The target is an acyl carrier protein from Sphingomonadaceae, a member of a family of small acidic proteins that carry growing acyl chains on a flexible arm. The binder is a nanobody of 126 residues. Every structure and every outcome described here is computed, not measured at the bench, and whether any of these designs really binds is unknown. Residue numbers simply count along each chain.

Target sequence: MTPADRTRRILREHLGVDAEQLTDDAHLADDLGADSLDPVELALAVEDEFSITVTDDETAACTTVGDWIKLVEGRVG

Starting binder sequence: EVQLVESGGGLVQPGGSLRLSCAASGRTDSIYILAWFRQAPGQEREFVAGIRVSNGNTLYADSVRGRFTNSRDNSKNTLYLQMNSLRAEDTAVYYCAARVGRTYGGWEEPETYDYWGQGTLVTVSS

Modelled complex:
């Protein structure tokens, strides 16, 4: 699985949404029903999956599915 | 504490339909996710479907998507699983599970659920 595919799986499994809703432009809060604590939990899940560190500022900057994928792709190389 | 009681299991032919119920009681206002899992003989417990109580977001396992529908009756505090187009591989004991509070972990991980029902058997056989 690509890093992008693994990131979408994390988003699917933590937000409770269908894979078809996980387009790059989908907004976590507006389109996927995320609340204010979901980004914190997603950051922890991403850190565990990829063995990376995600800062609070980086988490706050990730408002779309595409943002999360770009964050992960930039770290795993 | 939360109590979960499943019902509606039985014997059905392939292609048939069945509706499972899970009645929740006790401190149900603390429930974050309600979910269905299933376990076939010789297999590990497998996530089937779940619903996040606060927003209604619903997750389905790929093996059941398009065939099963999760729904909730708030007036009866009851979770339903409508199972259509049943196959032999759907044969299992079906469990209702509740996660209270925000536990770290994906919805499909059984170890993140705090309360479990005793299960209801579904057999799909000709």
């Amino acid at each position: 699985m690509t890093p992008a595919d693994r990131t979408r799986r994390i988003l699917r499994e933590h937000l409770g949404v269908d894979a078809e809703q996980l387009t790059d432009d989908a907004h976590l809060a507006d389109d996927l029903g995320a609340d204010s604590l979901d980004p914190v939990e997603l950051a922890l899940a991403v850190e565990d999956e990829f063995s990376i560190t995600v800062t609070d500022d980086e988490t706050a900057a990730c408002t779309t599915v595409g943002d999360w994928i770009k964050l992960v792709e930039g770290r795993v190389g | 504490e939360v109590q979960l009681v499943e019902s509606g299991g039985g014997l059905v032919q392939p292609g048939g339909s069945l509706r499972l119920s899970c009645a929740a009681s006790g401190r149900t206002d603390s429930i974050y996710i309600l979910a269905w899992f299933r376990q076939a003989p010789g297999q590990e417990r497998e996530f089937v479907a779940g619903i996040r109580v606060s927003n209604g977001n619903t997750l389905y396992a790929d093996s059941v998507r398009g065939r099963f529908t999760n729904s909730r009756d708030n007036s009866k505090n009851t979770l339903y699983l409508q199972m259509n187009s049943l196959r032999a591989e759907d044969t299992a004991v079906y469990y209702c599970a509740a996660r209270v509070g925000r536990t770290y972990g994906g919805w499909e991980e059984p170890e993140t659920y705090d309360y479990w029902g005793q299960g209801t058997l579904v057999t799909v056989s000709s």

The starting design sits on the target with its second and third CDR loops. In CDR2, binder Arg52 forms salt bridges with target Asp35 and Asp38. The side chain of Asn55 hydrogen-bonds to the backbone of target Gly33, and that of Asn57 to the backbones of Leu15 and Leu32. Thr58 pairs backbone to backbone with Gly16, and Leu59 lies against Arg12 and Gly16. In CDR3, Arg102 forms salt bridges with target Asp35, Asp38 and Glu41, Tyr104 covers Leu44 and Ala45, and Trp107 lies along the stretch from Glu13 to Gly16. At the edge, the framework residues Asp62 and Arg65 pair with target Arg12 and Glu20. This design is the first baseline.

The first mutant carries two changes in CDR3, Trp107→Leu and Pro110→Glu. Trp107 shares a backbone pairing with target Glu13, and its large ring rests on Glu13, His14, Leu15 and Gly16; Pro110 has no steady contact with the target. The predicted effect is positive, and both changes carry forward into the baseline. Leu107 keeps the backbone pairing but touches only His14 and Gly16, while binder Leu59 now reaches Glu13. The binder's Glu108 loses its salt bridge with Arg12. A compact nonpolar side chain may simply fit better here than a bulky one, though Glu110 could also contribute.

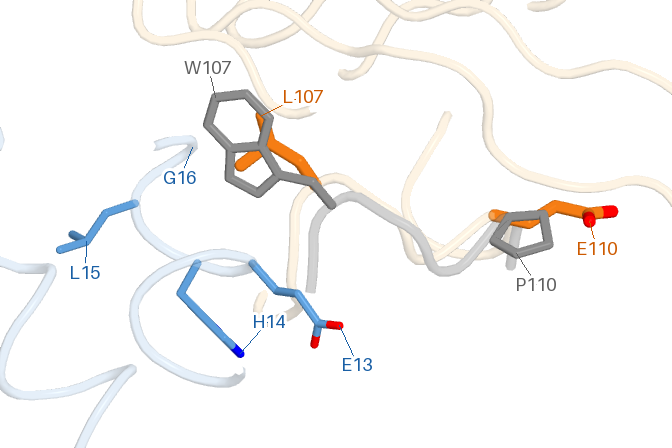
Trp107→Leu beside target residues Glu13, His14, Leu15 and Gly16, with the old side chain in gray, the new one in orange and the target in blue. These views use one predicted model apiece and draw its polar contacts as dashes; the text counts only contacts that most of the models share.

The second mutant combines Leu59→Ile in CDR2 with Thr103→Ser in CDR3. In the baseline, Leu59 rests on target Arg12 and Glu13, and Thr103 has no steady contact. This mutant ranks far lower, and the baseline stands. The prediction no longer settles on one placement of the binder, so no new contacts can be read. Both changes are chemically mild, and the old contacts do not explain so large a loss.

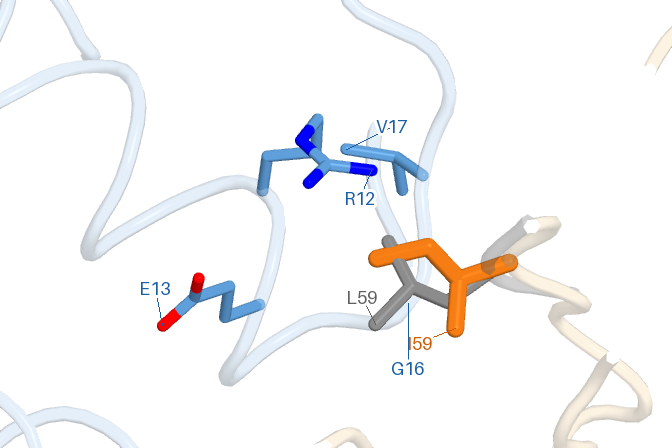
Leu59→Ile near target residues Arg12, Glu13, Gly16 and Val17.

Next come Leu59→Tyr and Glu108→Asp. Leu59 is again the residue against Arg12 and Glu13, while Glu108 also touches target Glu13, despite the like charge. Predicted binding is greatly reduced, and the baseline is kept. With no dependable pose, the new contacts are unknown. Tyrosine is larger and more polar than leucine, which may not suit this spot, but the shortened acid at 108 is not ruled out as a cause.

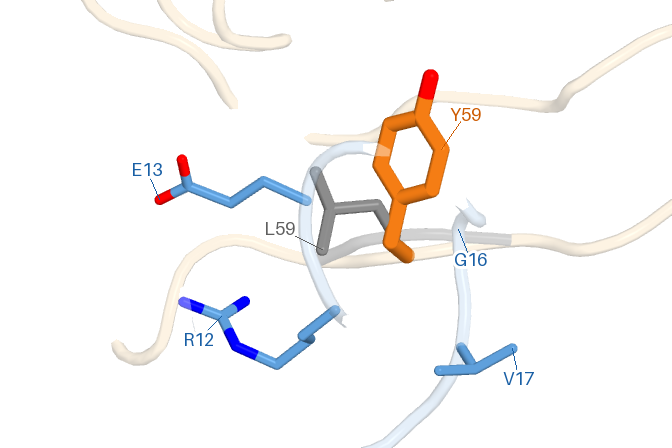
Leu59→Tyr near target residues Arg12, Glu13, Gly16 and Val17.

Another mutant pairs Asn55→Asp with Gly105→Met. Asn55 uses its side chain to hydrogen-bond to the backbone of target Gly33; Gly105 only grazes His14. The double change is computed to be strongly unfavorable, so neither is kept. The binder's placement becomes uncertain. One plausible factor is that aspartate puts a negative charge where a neutral amide had been, on a target already rich in acids.

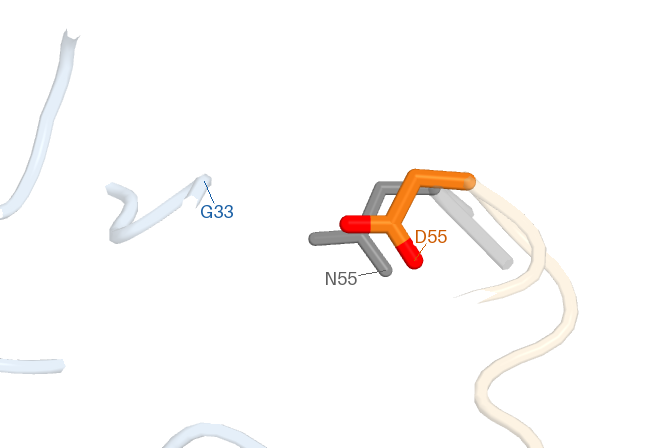
Asn55→Asp near target residue Gly33, with the mutant laid onto the earlier design's pose.

Leu59→Tyr is tried again, now beside Tyr104→Phe. Tyr104 covers target His14, Glu41, Leu44 and Ala45, and its side chain hydrogen-bonds to the backbone of Ala45. The mutant ranks far below the baseline, which stays as it was. No trustworthy pose remains to show what Phe104 does. Phenylalanine keeps the aromatic ring but lacks the hydroxyl, so it cannot make that hydrogen bond. Still, Tyr59 is present in both mutants that carry it, and the two effects cannot be separated.

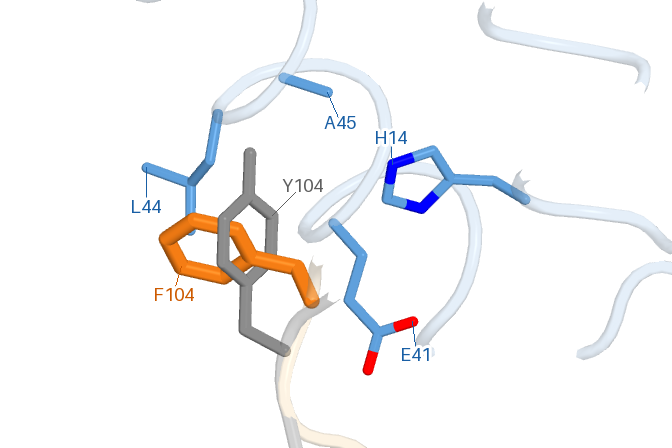
Tyr104→Phe near target residues His14, Glu41, Leu44 and Ala45.

In the following mutant, Leu59→Ser joins Arg102→Lys. Leu59 supplies nonpolar contact to Arg12 and Glu13. Arg102 forms salt bridges with target Asp35, Asp38 and Glu41 and also lies against Leu37. The predicted effect is strongly negative, and the baseline remains. Its pose is too uncertain to give new contacts. Serine is small and polar, so it could not replace leucine's nonpolar surface; lysine keeps the positive charge, so its share of the loss is harder to judge.

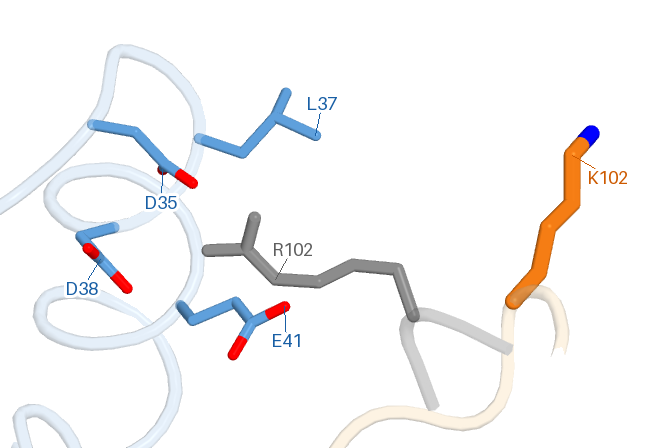
Arg102→Lys near target residues Asp35, Leu37, Asp38 and Glu41, with the mutant laid onto the earlier design's pose.

Arg102→Lys returns alongside Arg52→Tyr. Both arginines face the same acidic patch: Arg52 bridges to target Asp35 and Asp38, and Arg102 to those two and Glu41. This mutant, too, is computed to be far worse than the baseline and is set aside. The model gives no reliable interface to inspect. Tyrosine at 52 removes a positive charge that had faced two aspartates, a likely contributor, though not one this pair can isolate.

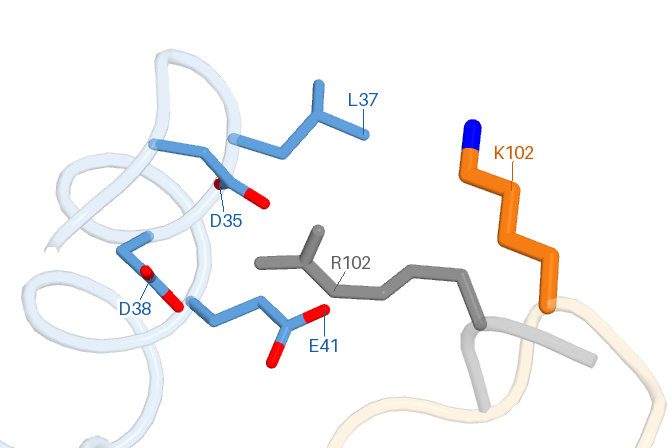
Arg102→Lys near target residues Asp35, Leu37, Asp38 and Glu41, again laid onto the earlier design's pose.

Asn57→Arg and Tyr104→Arg are then made together. The side chain of Asn57 hydrogen-bonds to the backbones of target Leu15 and Leu32, and Tyr104 sits over His14, Glu41, Leu44 and Ala45. Predicted binding falls sharply, and both changes are dropped. Where the new arginines would point cannot be said, because the placement is lost. Arginine at 104 could in principle meet Glu41, but it gives up the aromatic ring that covers Leu44 and Ala45, and this may cost more.

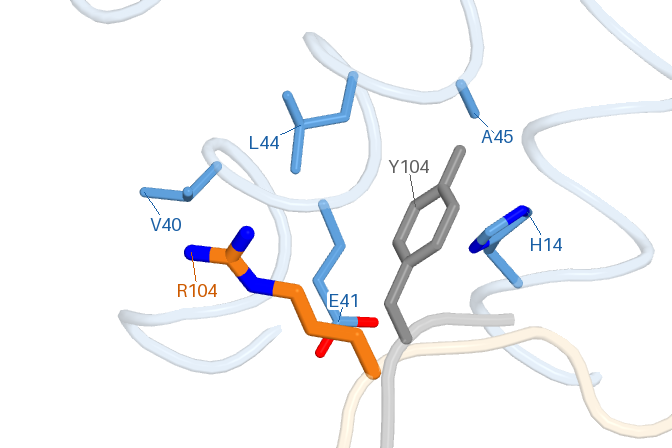
Tyr104→Arg near target residues His14, Val40, Glu41, Leu44 and Ala45, with the mutant laid onto the earlier design's pose.

The next mutant holds Thr58→Leu and Leu107→Tyr. Thr58 pairs backbone to backbone with target Gly16; Leu107 does the same with Glu13 while its side chain touches His14 and Gly16. The mutant ranks lower, by a clear but smaller margin than the ones just before it, and the baseline is unchanged. Both backbone pairings survive. Tyr107 even adds contact with Leu15, but binder Leu59 loses its contact with Glu13. The larger ring at 107 may disturb its neighbors, though Leu58 could equally be responsible.

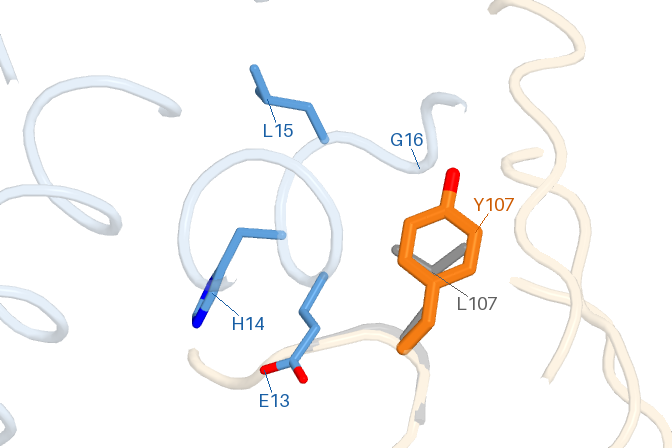
Leu107→Tyr near target residues Glu13, His14, Leu15 and Gly16.

Leu107→Trp now restores the starting residue, together with Arg52→Lys. Arg52 bridges to Asp35 and Asp38, and Leu107 has its modest contacts with His14 and Gly16. The predicted effect is negative, plainly though not drastically, so Leu107 and Arg52 stay. Lys52 holds both salt bridges, and Trp107 regains wide contact from His14 to Gly16. Elsewhere, however, Asn57 loses touch with Gly16, Tyr104 with His14, and Glu108 with Glu13. A bulky ring at 107 may gain surface at its neighbors' expense.

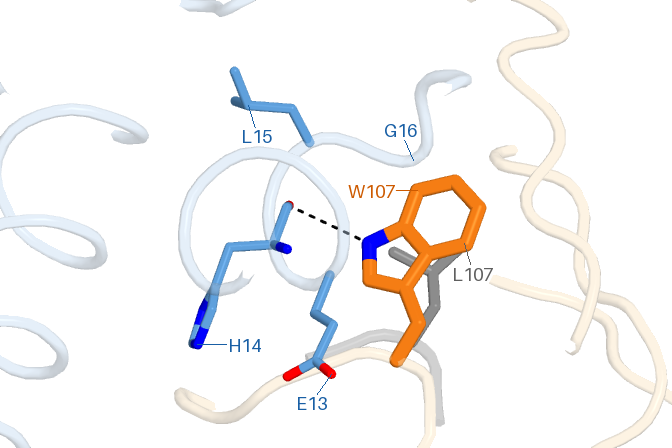
Leu107→Trp near target residues Glu13, His14, Leu15 and Gly16.

Two neighbors in CDR2 change next, Asn55→Arg and Thr58→Val. Asn55 reaches the backbone of target Gly33, and Thr58 pairs with Gly16 through its own backbone. The mutant ranks far lower, and the baseline holds. No settled pose is left to compare. Arginine is much larger than asparagine and charged, so it may not fit against Gly33; valine's part is unknown.

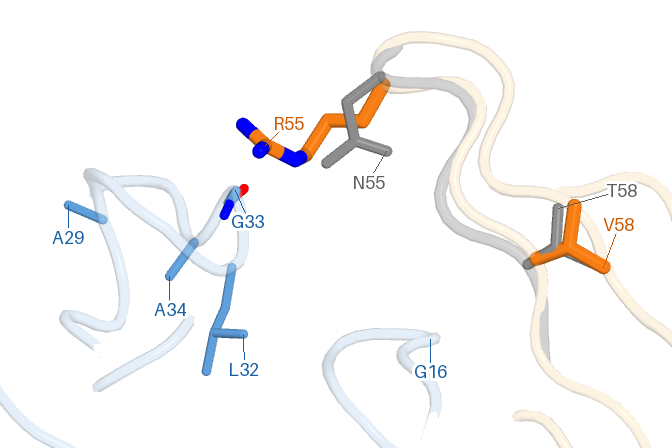
Asn55→Arg and Thr58→Val near target residues Gly16, Ala29, Leu32, Gly33 and Ala34, with the mutant laid onto the earlier design's pose.

Arg52→Tyr reappears, this time with Tyr104→Pro. The residues replaced are the arginine that pairs with Asp35 and Asp38 and the tyrosine that covers His14, Glu41, Leu44 and Ala45. Predicted binding is heavily reduced, and neither change is retained. The interface is no longer clearly defined. Proline has neither an aromatic ring nor a hydroxyl, and tyrosine at 52 has no positive charge, so each change plausibly removes something useful.

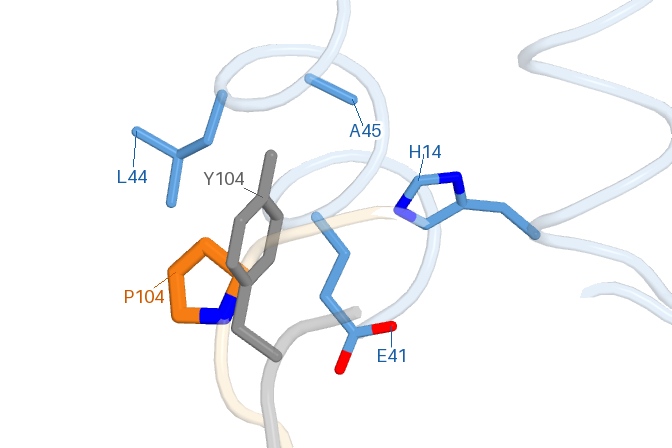
Tyr104→Pro near target residues His14, Glu41, Leu44 and Ala45.

Thr103→Ser also returns, with Leu107→Gln. Thr103 has no steady contact, while Leu107 has its backbone pairing with Glu13 and its nonpolar contact with His14 and Gly16. This combination is computed to be strongly unfavorable, and the baseline stands. Gln107 keeps only fleeting contact with the stretch from Glu13 to Gly16, and Tyr104 loses its hydrogen bond to the Ala45 backbone. Glu108 regains a salt bridge with Arg12, which evidently does not compensate. A polar side chain seems a poor substitute for leucine here, with some doubt left by Ser103.

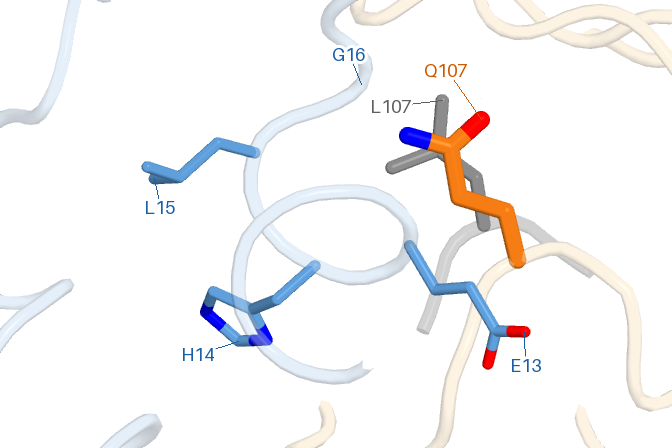
Leu107→Gln near target residues Glu13, His14, Leu15 and Gly16.

Arg52→Lys is tested again, now with Gly101→Glu. Arg52 bridges to target Asp35 and Asp38; Gly101 has no steady contact. This mutant ranks higher, and Lys52 and Glu101 join the baseline. Lys52 keeps the salt bridge with Asp38, loses the one with Asp35, and hydrogen-bonds to the backbone of His14. Tyr104 gains a hydrogen bond from its own backbone to His14 and contact with Asp48, but loses its bond to the Ala45 backbone. These mixed exchanges do not clearly explain the gain, and Glu101 touches nothing steadily.

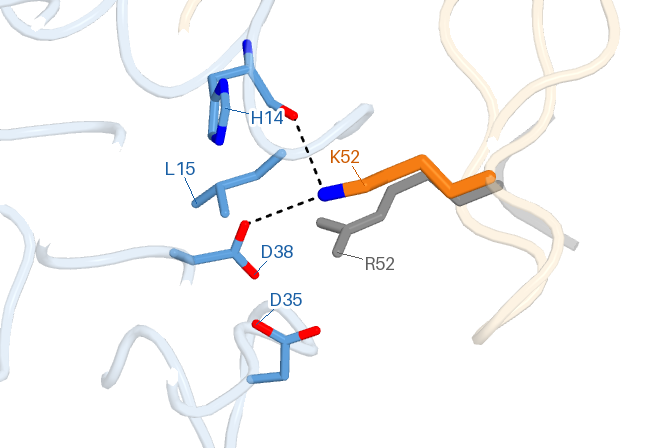
Arg52→Lys near target residues His14, Leu15, Asp35 and Asp38.

Tyr104→His and Gly106→Arg follow. In the new baseline Tyr104 covers Glu41, Leu44, Ala45 and Asp48 and hydrogen-bonds to His14 through its backbone; Gly106 only brushes Glu13 and His14. The predicted effect is strongly negative, and both are rejected. Arg106 does form a salt bridge with target Glu13, yet His104 touches only Glu41. The smaller, more polar ring probably covers the Leu44 and Ala45 surface less well, and the new salt bridge does not make up for the overall loss.

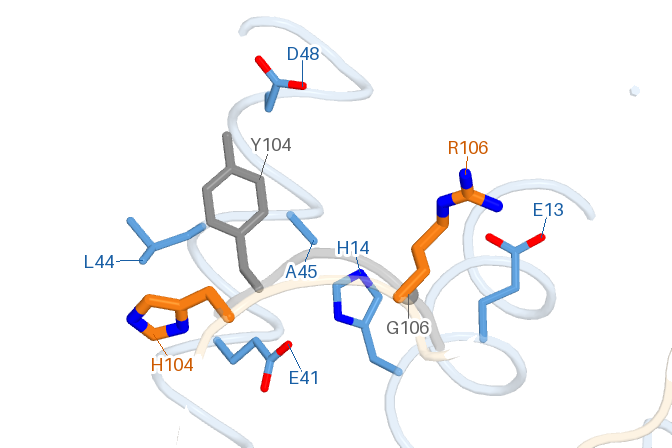
Tyr104→His and Gly106→Arg near target residues Glu13, His14, Glu41, Leu44, Ala45 and Asp48.

One more mutant makes three changes, Lys52→Arg, Gly105→Leu and Glu109→Ala. Lys52 holds Asp38 and the His14 backbone, Gly105 only skims His14, and Glu109 makes no steady contact. Predicted binding is improved, and all three changes are kept. Arg52 retains the bond to the His14 backbone, lies against Leu15, and bridges to both Asp35 and Asp38. The second salt bridge is a reasonable explanation, but Leu105 and Ala109, which add no clear contact, cannot be excluded.

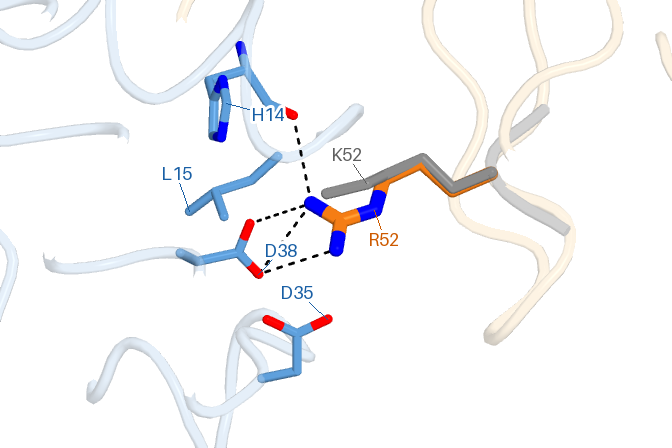
Lys52→Arg near target residues His14, Leu15, Asp35 and Asp38.

This last mutant is the best design overall, and it is predicted to rank far above the starting one. It differs from the start by Gly101→Glu, Gly105→Leu, Trp107→Leu, Glu109→Ala and Pro110→Glu, with Arg52 back in its original place.

Final binder sequence: EVQLVESGGGLVQPGGSLRLSCAASGRTDSIYILAWFRQAPGQEREFVAGIRVSNGNTLYADSVRGRFTNSRDNSKNTLYLQMNSLRAEDTAVYYCAARVERTYLGLEAEETYDYWGQGTLVTVSS

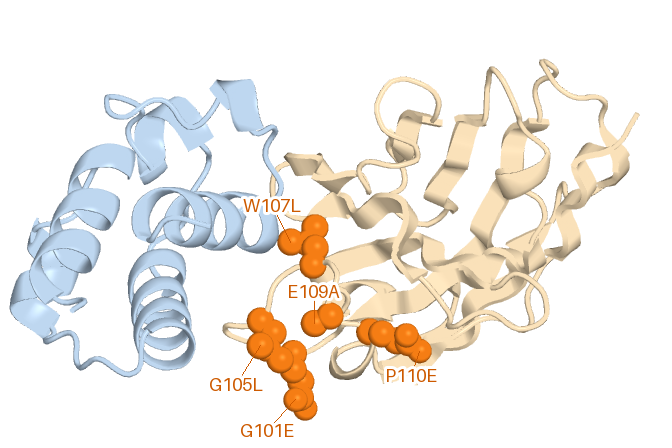
The whole final complex, with the target in pale blue, the binder in pale orange and the side chains that differ from the start as orange spheres.

Taken together, the predictions favor a binder that answers this target's acids with positive charge. Arg102 faces Asp35, Asp38 and Glu41, and even lysine there appears only in mutants that fall sharply, though always beside another change. At 52 a positive charge is favored: both arginine and lysine occur in improved designs, while tyrosine occurs only in large losses.

Position 104 favors tyrosine, whose ring covers Leu44 and Ala45. Phenylalanine, arginine, proline and histidine all come with large losses, each alongside a second change. Position 107 favors leucine, a compact nonpolar residue against His14 and Gly16; tryptophan and tyrosine rank lower despite touching more, and glutamine much lower. Position 59 also favors leucine, since isoleucine, tyrosine and serine all accompany steep drops. Asn55 and Asn57 are best left as neutral residues that reach the target's backbone; the charged replacements tried there fare badly, again in pairs.

The predictions also advise against counting contacts or salt bridges alone, since several mutants gain them and still rank lower. Finally, changes at 101, 105, 109 and 110, which make little or no steady contact, accompany improvements, but their individual worth remains untested.